Interviewer: What surface does the binder cover?

Designer: A mostly helical face of a MarR family transcriptional regulator from a Saprospiraceae bacterium, where exposed hydrophobic side chains lie among charged ones. Two helices of a 93-residue minibinder rest against it. All structures and outcomes here are computed, not measured.

Interviewer: The target is: MPGSSSQVSIEKKHEISGFTLEKTVKLMKLTFSRILLMHQDVDVTVDQWVVMHILCKHQQLSQQELGELTFKDAPTITRIIDLLVQKGLVIRSTDEKDRRRFMIKLTTEGIEKYRFIEPIVQEFRAEAYAGISVDELLMLQNTLNKIFVNLSKQN

The starting binder is: EEEEEEEEEEEEEEEEDEKEFRREFRKKLAKGFSKLFYLLELEEKYEEGGEDDEEIMDLFDFVSDELDEVEDEMEDLQERYQRKRARRRRRAQ

In silico complex, binder last:
Amino acid sequence: MPGSSSQVSIEKKHEISGFTLEKTVKLMKLTFSRILLMHQDVDVTVDQWVVMHILCKHQQLSQQELGELTFKDAPTITRIIDLLVQKGLVIRSTDEKDRRRFMIKLTTEGIEKYRFIEPIVQEFRAEAYAGISVDELLMLQNTLNKIFVNLSKQN
Amino acid sequence: EEEEEEEEEEEEEEEEDEKEFRREFRKKLAKGFSKLFYLLELEEKYEEGGEDDEEIMDLFDFVSDELDEVEDEMEDLQERYQRKRARRRRRAQ
Repeated sequence: MPGSSSQVSIEKKHEISGFTLEKTVKLMKLTFSRILLMHQDVDVTVDQWVVMHILCKHQQLSQQELGELTFKDAPTITRIIDLLVQKGLVIRSTDEKDRRRFMIKLTTEGIEKYRFIEPIVQEFRAEAYAGISVDELLMLQNTLNKIFVNLSKQN
Repeated sequence: EEEEEEEEEEEEEEEEDEKEFRREFRKKLAKGFSKLFYLLELEEKYEEGGEDDEEIMDLFDFVSDELDEVEDEMEDLQERYQRKRARRRRRAQ
């Protein structure tokens, strides 16, 4: 059986390496930071942009929902939101159905800043995804989502 | 003439602040890439296998935490610069 030895040598390296995931995510964040530095008048940090991106996709969210979607603890997400409010890019409003709950949404200025940054994000994506097909990216996204769901159900 | 001098002073101050920000941010960025390259080296050693795999994993986690600290420092630096810039623009209005 001429394929057996290569299959045996691959078996130990079959699983996804935690090192590969961690180093890749960290490299992506450093690279994005470098690309943002190359552009003037970017008035948000990477963490702030991530919150704005999520708000653009979801229209408005509670602070708790933002913490969950960004995987940041409550003090951290509160600080990011406070900074965005100070910059006039985000507002807090009272939920009509629950006046004790604040909903977070982009302001007109926040939407304009997000649109200003979008071409810079595309520059990052062109560098990061060079030579990778849309199908490969979708498969990766789906695989990571499945792993996340499997682990979330166990806890 | 006075108004023109004030505009020139503000432009010079903004240029100095931006140059300092970019210099410091590049330093932190270089530090971050240096730690990332060390993570790559540790991964290679781990893949070779051996008796020190647990020590390599512990060191990887430690360096990974240091990289997170560098990223936090970059965030703080960028925020301080952006606040300084925003205050200057409010005074110019």

What do the binder swaps F33I and F60L do?

Designer: They are predicted to diminish binding sharply. Phe33 packs against target Leu27 and Leu30, and Phe60 against target Phe19 and Glu22. Smaller side chains may cover these patches poorly, but the variant has no reliable pose to check.

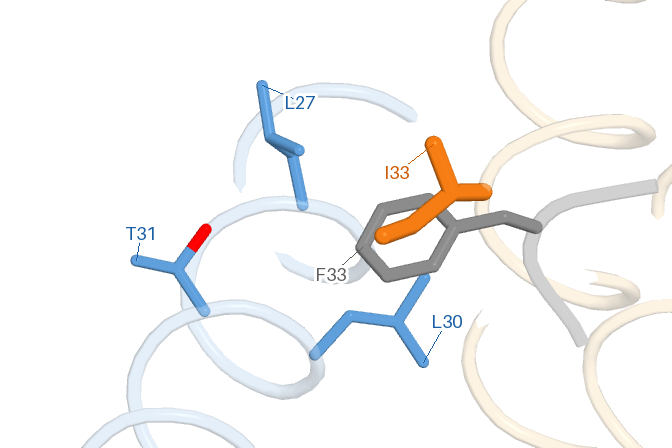
F33I near target Leu27, Leu30 and Thr31, with the old side chain gray, the new orange and the target blue. The close-ups each come from a single predicted structure, whose polar contacts are dashed; the text goes by what most predictions agree on, which may be fewer bonds.

Interviewer: And E18Y with E71R?

Designer: That variant ranks far lower, and its placement is uncertain. Glu18 hydrogen-bonds to target Gln40, and Glu71 forms a salt bridge with target Lys29. Arginine could repel that lysine, though either swap may be responsible.

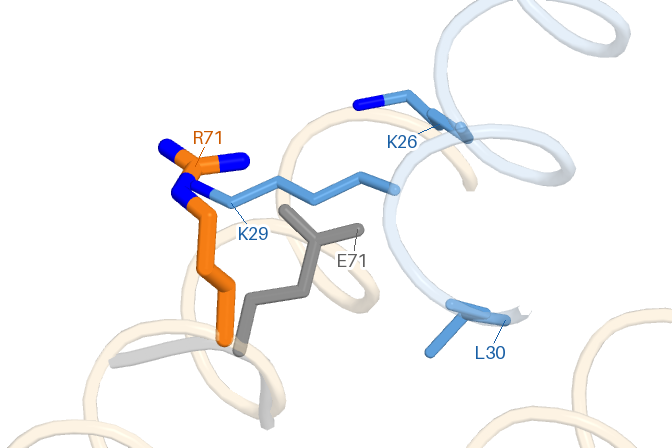
E71R, overlaid on the earlier pose, near target Lys26 and Lys29.

Interviewer: How about F21Y and S64R?

Designer: The ranking is essentially unchanged. Position 21 loses its contact with target Leu37, while Arg64 replaces serine's hydrogen bonds to target Glu22 and Lys26 with a salt bridge to Glu22. Gains and losses may cancel. The starting design remains the current lead.

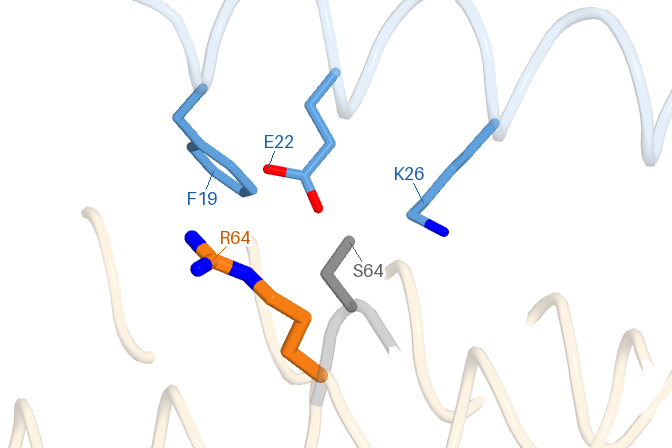
S64R near target Glu22 and Lys26.

Interviewer: What about Q82D alone?

Designer: It is predicted to boost binding and becomes the current lead. Gln82 hydrogen-bonds to target Lys87; aspartate makes that a salt bridge, plausibly a better match for the positive charge. Nearby, binder Glu79 moves its own bridge from Lys87 to target Arg79.

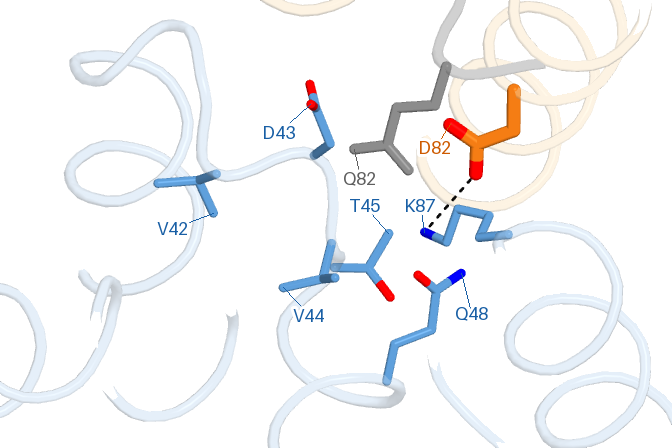
Q82D near target Asp43 and Lys87.

Interviewer: D76K with Q78E?

Designer: The pair is a poorer predicted binder. Asp76 bridges to target Arg79, whereas lysine, sharing arginine's charge, finds no lasting partner. Position 78 touches target Thr45 either way, so the broken bridge is the likelier cause.

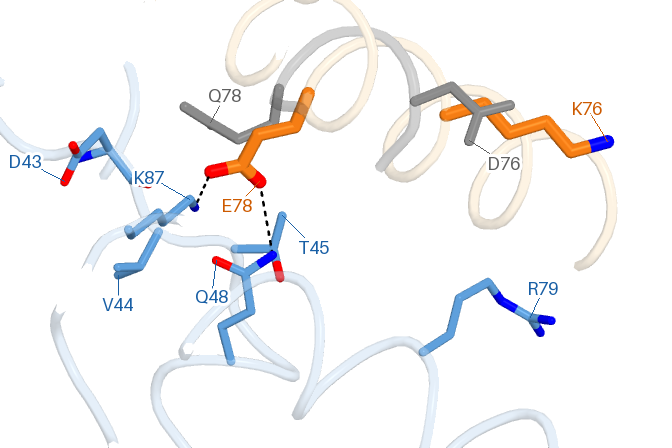
Q78E and D76K near target Thr45 and Arg79.

Interviewer: How do R22M and D68E fare?

Designer: The calculation strongly disfavors them. Met22 rests against target Leu37 but cannot make arginine's hydrogen bond to its backbone. Glu68 keeps aspartate's charge yet only grazes target Lys26, losing the salt bridge. Either loss could matter.

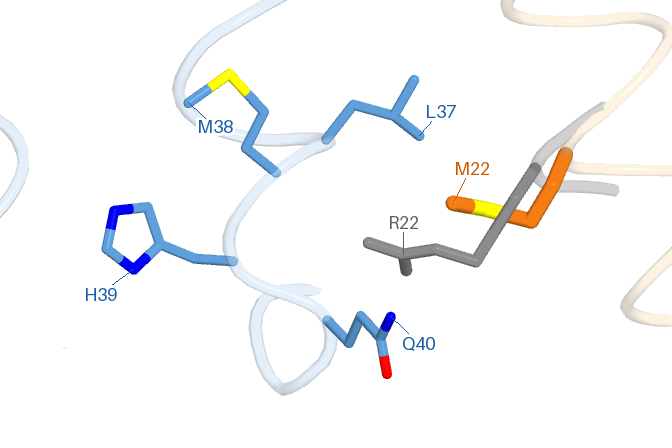
R22M near target Leu37 and Gln40.

Interviewer: And F33Y with E75K?

Designer: This variant is predicted to bind much more weakly, with no dependable pose. Phe33 lies against target Leu27, Leu30 and Arg34, and Glu75 hydrogen-bonds to target Thr45. Lysine might seem suited to nearby target Asp47, but the combination shows no benefit.

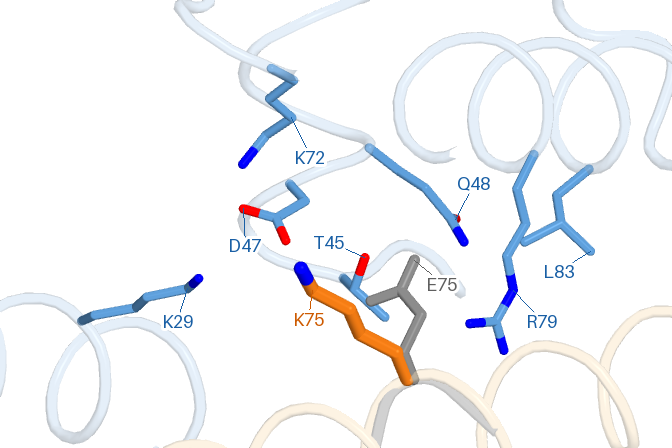
E75K, overlaid on the earlier pose, near target Thr45, Asp47 and Arg79.

Interviewer: What happens with F25M and L67V?

Designer: They rank higher, and both enter the current lead. Met25 keeps phenylalanine's contact with target Leu37. Val67 retains target Lys26 but gives up Leu30, which binder Leu29 and Met74 now reach. The smaller side chains may let the helices settle differently.

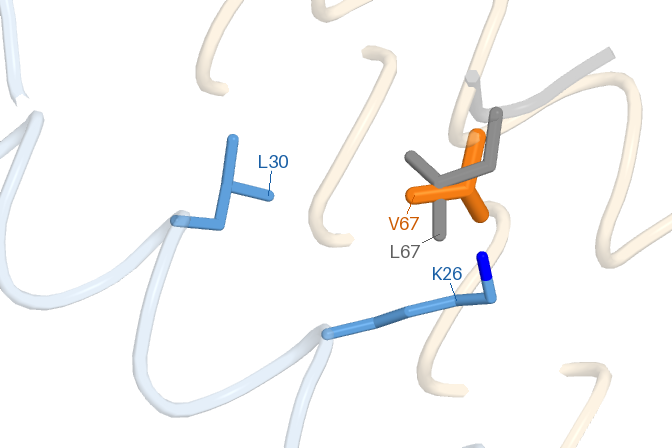
L67V near target Lys26 and Leu30.

Interviewer: L36Y?

Designer: Predicted binding hardly changes, so the current lead stays. Tyrosine keeps leucine's contacts with target Lys26, Leu27 and Leu30 and adds a hydrogen bond to the Lys23 backbone. Binder Leu29, Leu40 and Glu43 each lose a contact, perhaps offsetting that gain.

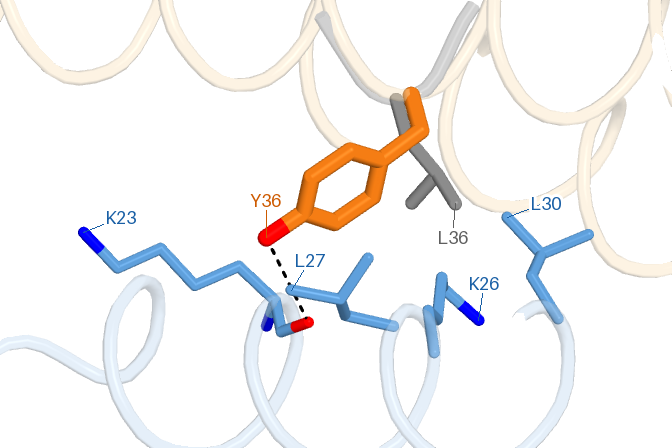
L36Y near target Lys23, Lys26, Leu27 and Leu30.

Interviewer: And F60W?

Designer: It ranks about level and isn't kept. Tryptophan covers target Phe19 and Glu22 just as phenylalanine does, suggesting room for a larger ring but no reward for it.

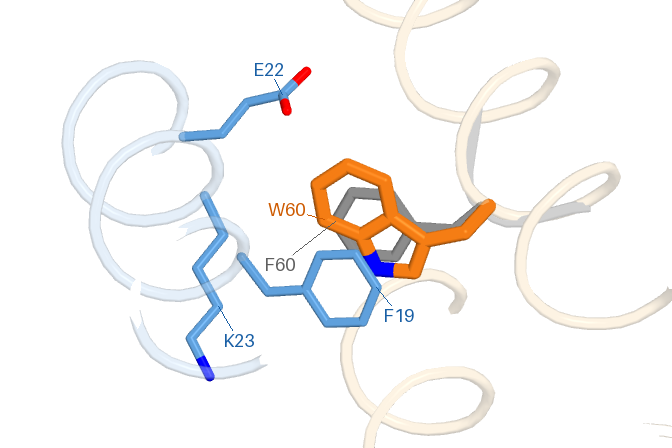
F60W near target Phe19 and Glu22.

Interviewer: What of Y46H with S64Y?

Designer: That is a far poorer predicted binder. Histidine loses Tyr46's packing on target Phe19. Tyr64 trades serine's hydrogen bonds for one to the Phe19 backbone and packs broadly, while binder Glu43 loses contacts with target Phe19, Thr20 and Lys23. The new ring may displace its neighbors, though the swaps aren't separated.

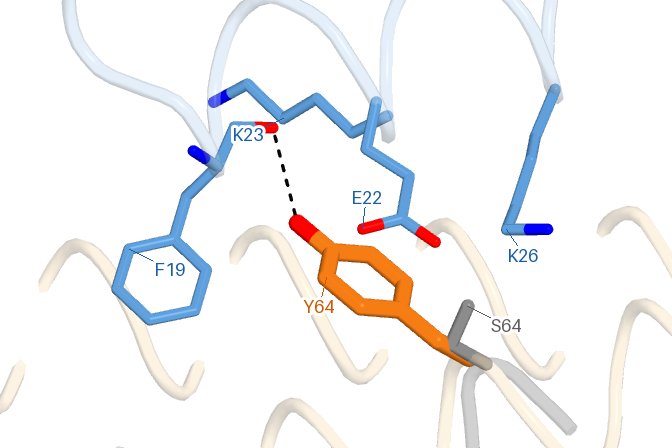
S64Y near target Phe19, Glu22, Lys23 and Lys26.

Interviewer: G32Q and F60M?

Designer: Together they are predicted to diminish binding greatly, leaving no trustworthy pose. Gly32 just brushes target Leu30, so glutamine might crowd it. Methionine removes the ring facing target Phe19, as leucine does in the earlier variant, but neither change appears alone.

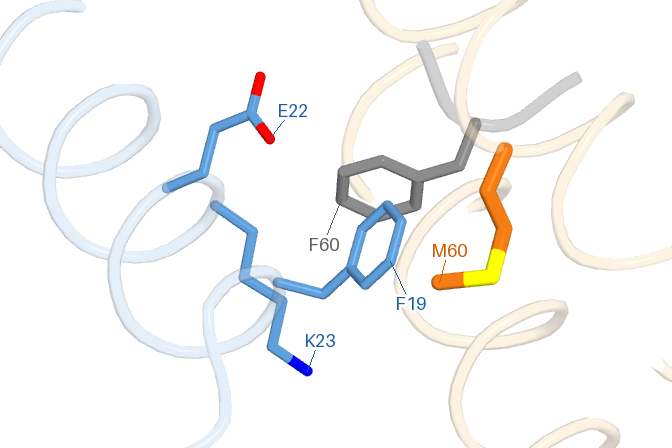
F60M near target Phe19 and Glu22.

Interviewer: How does Y46E with E47V do?

Designer: It ranks lower. Glu46 still touches target Phe19 and gains a salt bridge with target Lys12, while position 47 has no stable contact before or after. The contacts don't explain the drop; perhaps tyrosine covers Phe19 better.

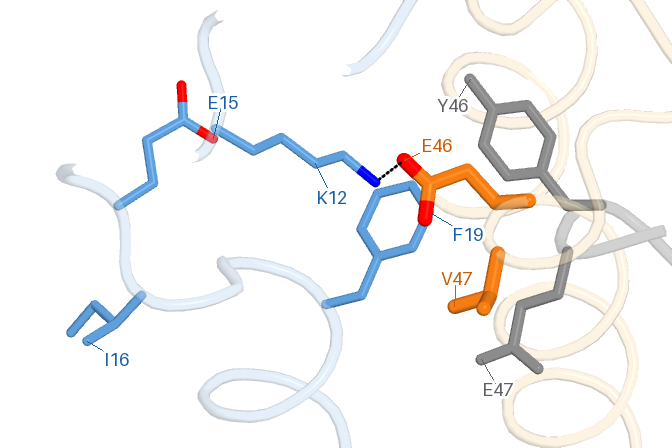
Y46E and E47V near target Lys12 and Phe19.

Interviewer: L29N and F33H?

Designer: The calculation disfavors them. Leu29 packs against target Leu30, Ser33, Arg34 and Leu37; asparagine keeps only the Arg34 packing and hydrogen-bonds to the Leu30 backbone. Histidine loses Phe33's contacts with target Leu27 and Arg34. These polar replacements probably cover the leucines less well.

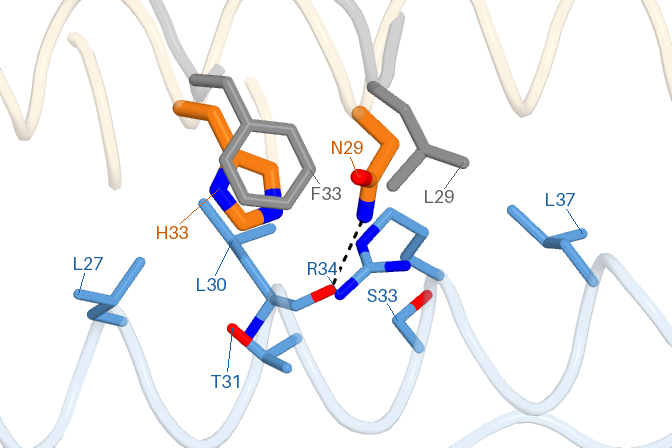
F33H and L29N near target Leu27, Leu30, Arg34 and Leu37.

Interviewer: And M25Y with F33Y?

Designer: They rank about the same, leaving the current lead in place. Tyr25 still meets target Leu37. Tyr33 keeps most of phenylalanine's packing and hydrogen-bonds to target Thr31 and Arg34. That tolerance points toward E75K in the earlier F33Y variant, although the backgrounds differ.

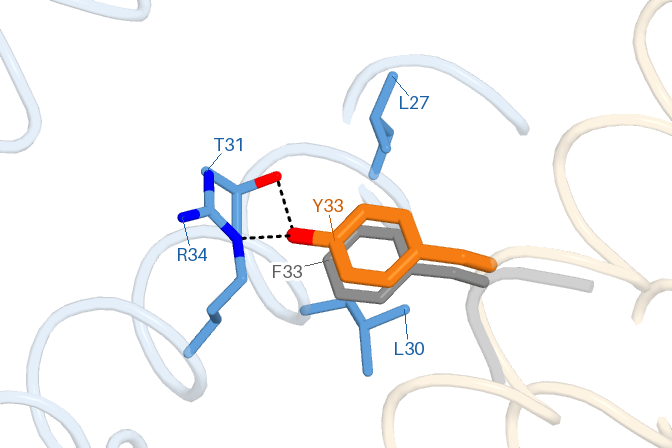
F33Y near target Leu27, Leu30, Thr31 and Arg34.

Interviewer: What about L40D and E43Q?

Designer: This variant is predicted to bind more tightly and becomes the current lead. Leu40 only packs against target Lys23, whereas aspartate forms a salt bridge. Gln43 gives up glutamate's bridge to that lysine but hydrogen-bonds to target Ser17, Thr20 and Lys23, still touching Phe19. The pair seems to share out the polar contacts better.

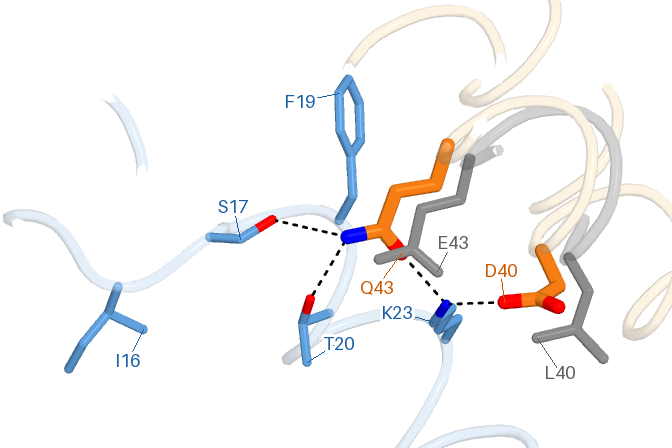
E43Q and L40D near target Ser17, Thr20 and Lys23.

Interviewer: Which design is best overall?

Designer: That one, carrying Q82D, F25M, L67V, L40D and E43Q. It ranks far higher than the start, with a confidently modelled interface.

Its sequence is: EEEEEEEEEEEEEEEEDEKEFRREMRKKLAKGFSKLFYLDELQEKYEEGGEDDEEIMDLFDFVSDEVDEVEDEMEDLQERYDRKRARRRRRAQ

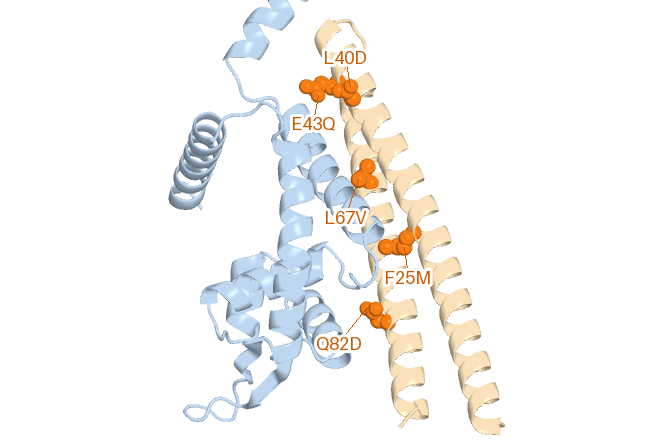
The final complex, with the target pale blue, the binder pale orange and the changed side chains as orange spheres.

Interviewer: So what does this target want from a binder?

Designer: The predictions favor hydrophobic cover for its exposed leucines and phenylalanine. Binder Met25, Leu29, Phe33 and Leu36 lie over target Leu27, Leu30 and Leu37, with Val67 against Lys26, while Tyr46 and Phe60 cover target Phe19. Larger aromatics are tolerated at 25, 33, 36 and 60 without gain.

Around that core, they favor aspartates at binder positions 40, 68, 76 and 82, facing target Lys23, Lys26, Arg79 and Lys87. Binder Gln43, Arg22 and Glu75 supply hydrogen bonds.

They argue against smaller or more polar side chains at 29, 33, 46 and 60, and against positive charge at 71, 75 and 76, though those warnings all come from paired swaps.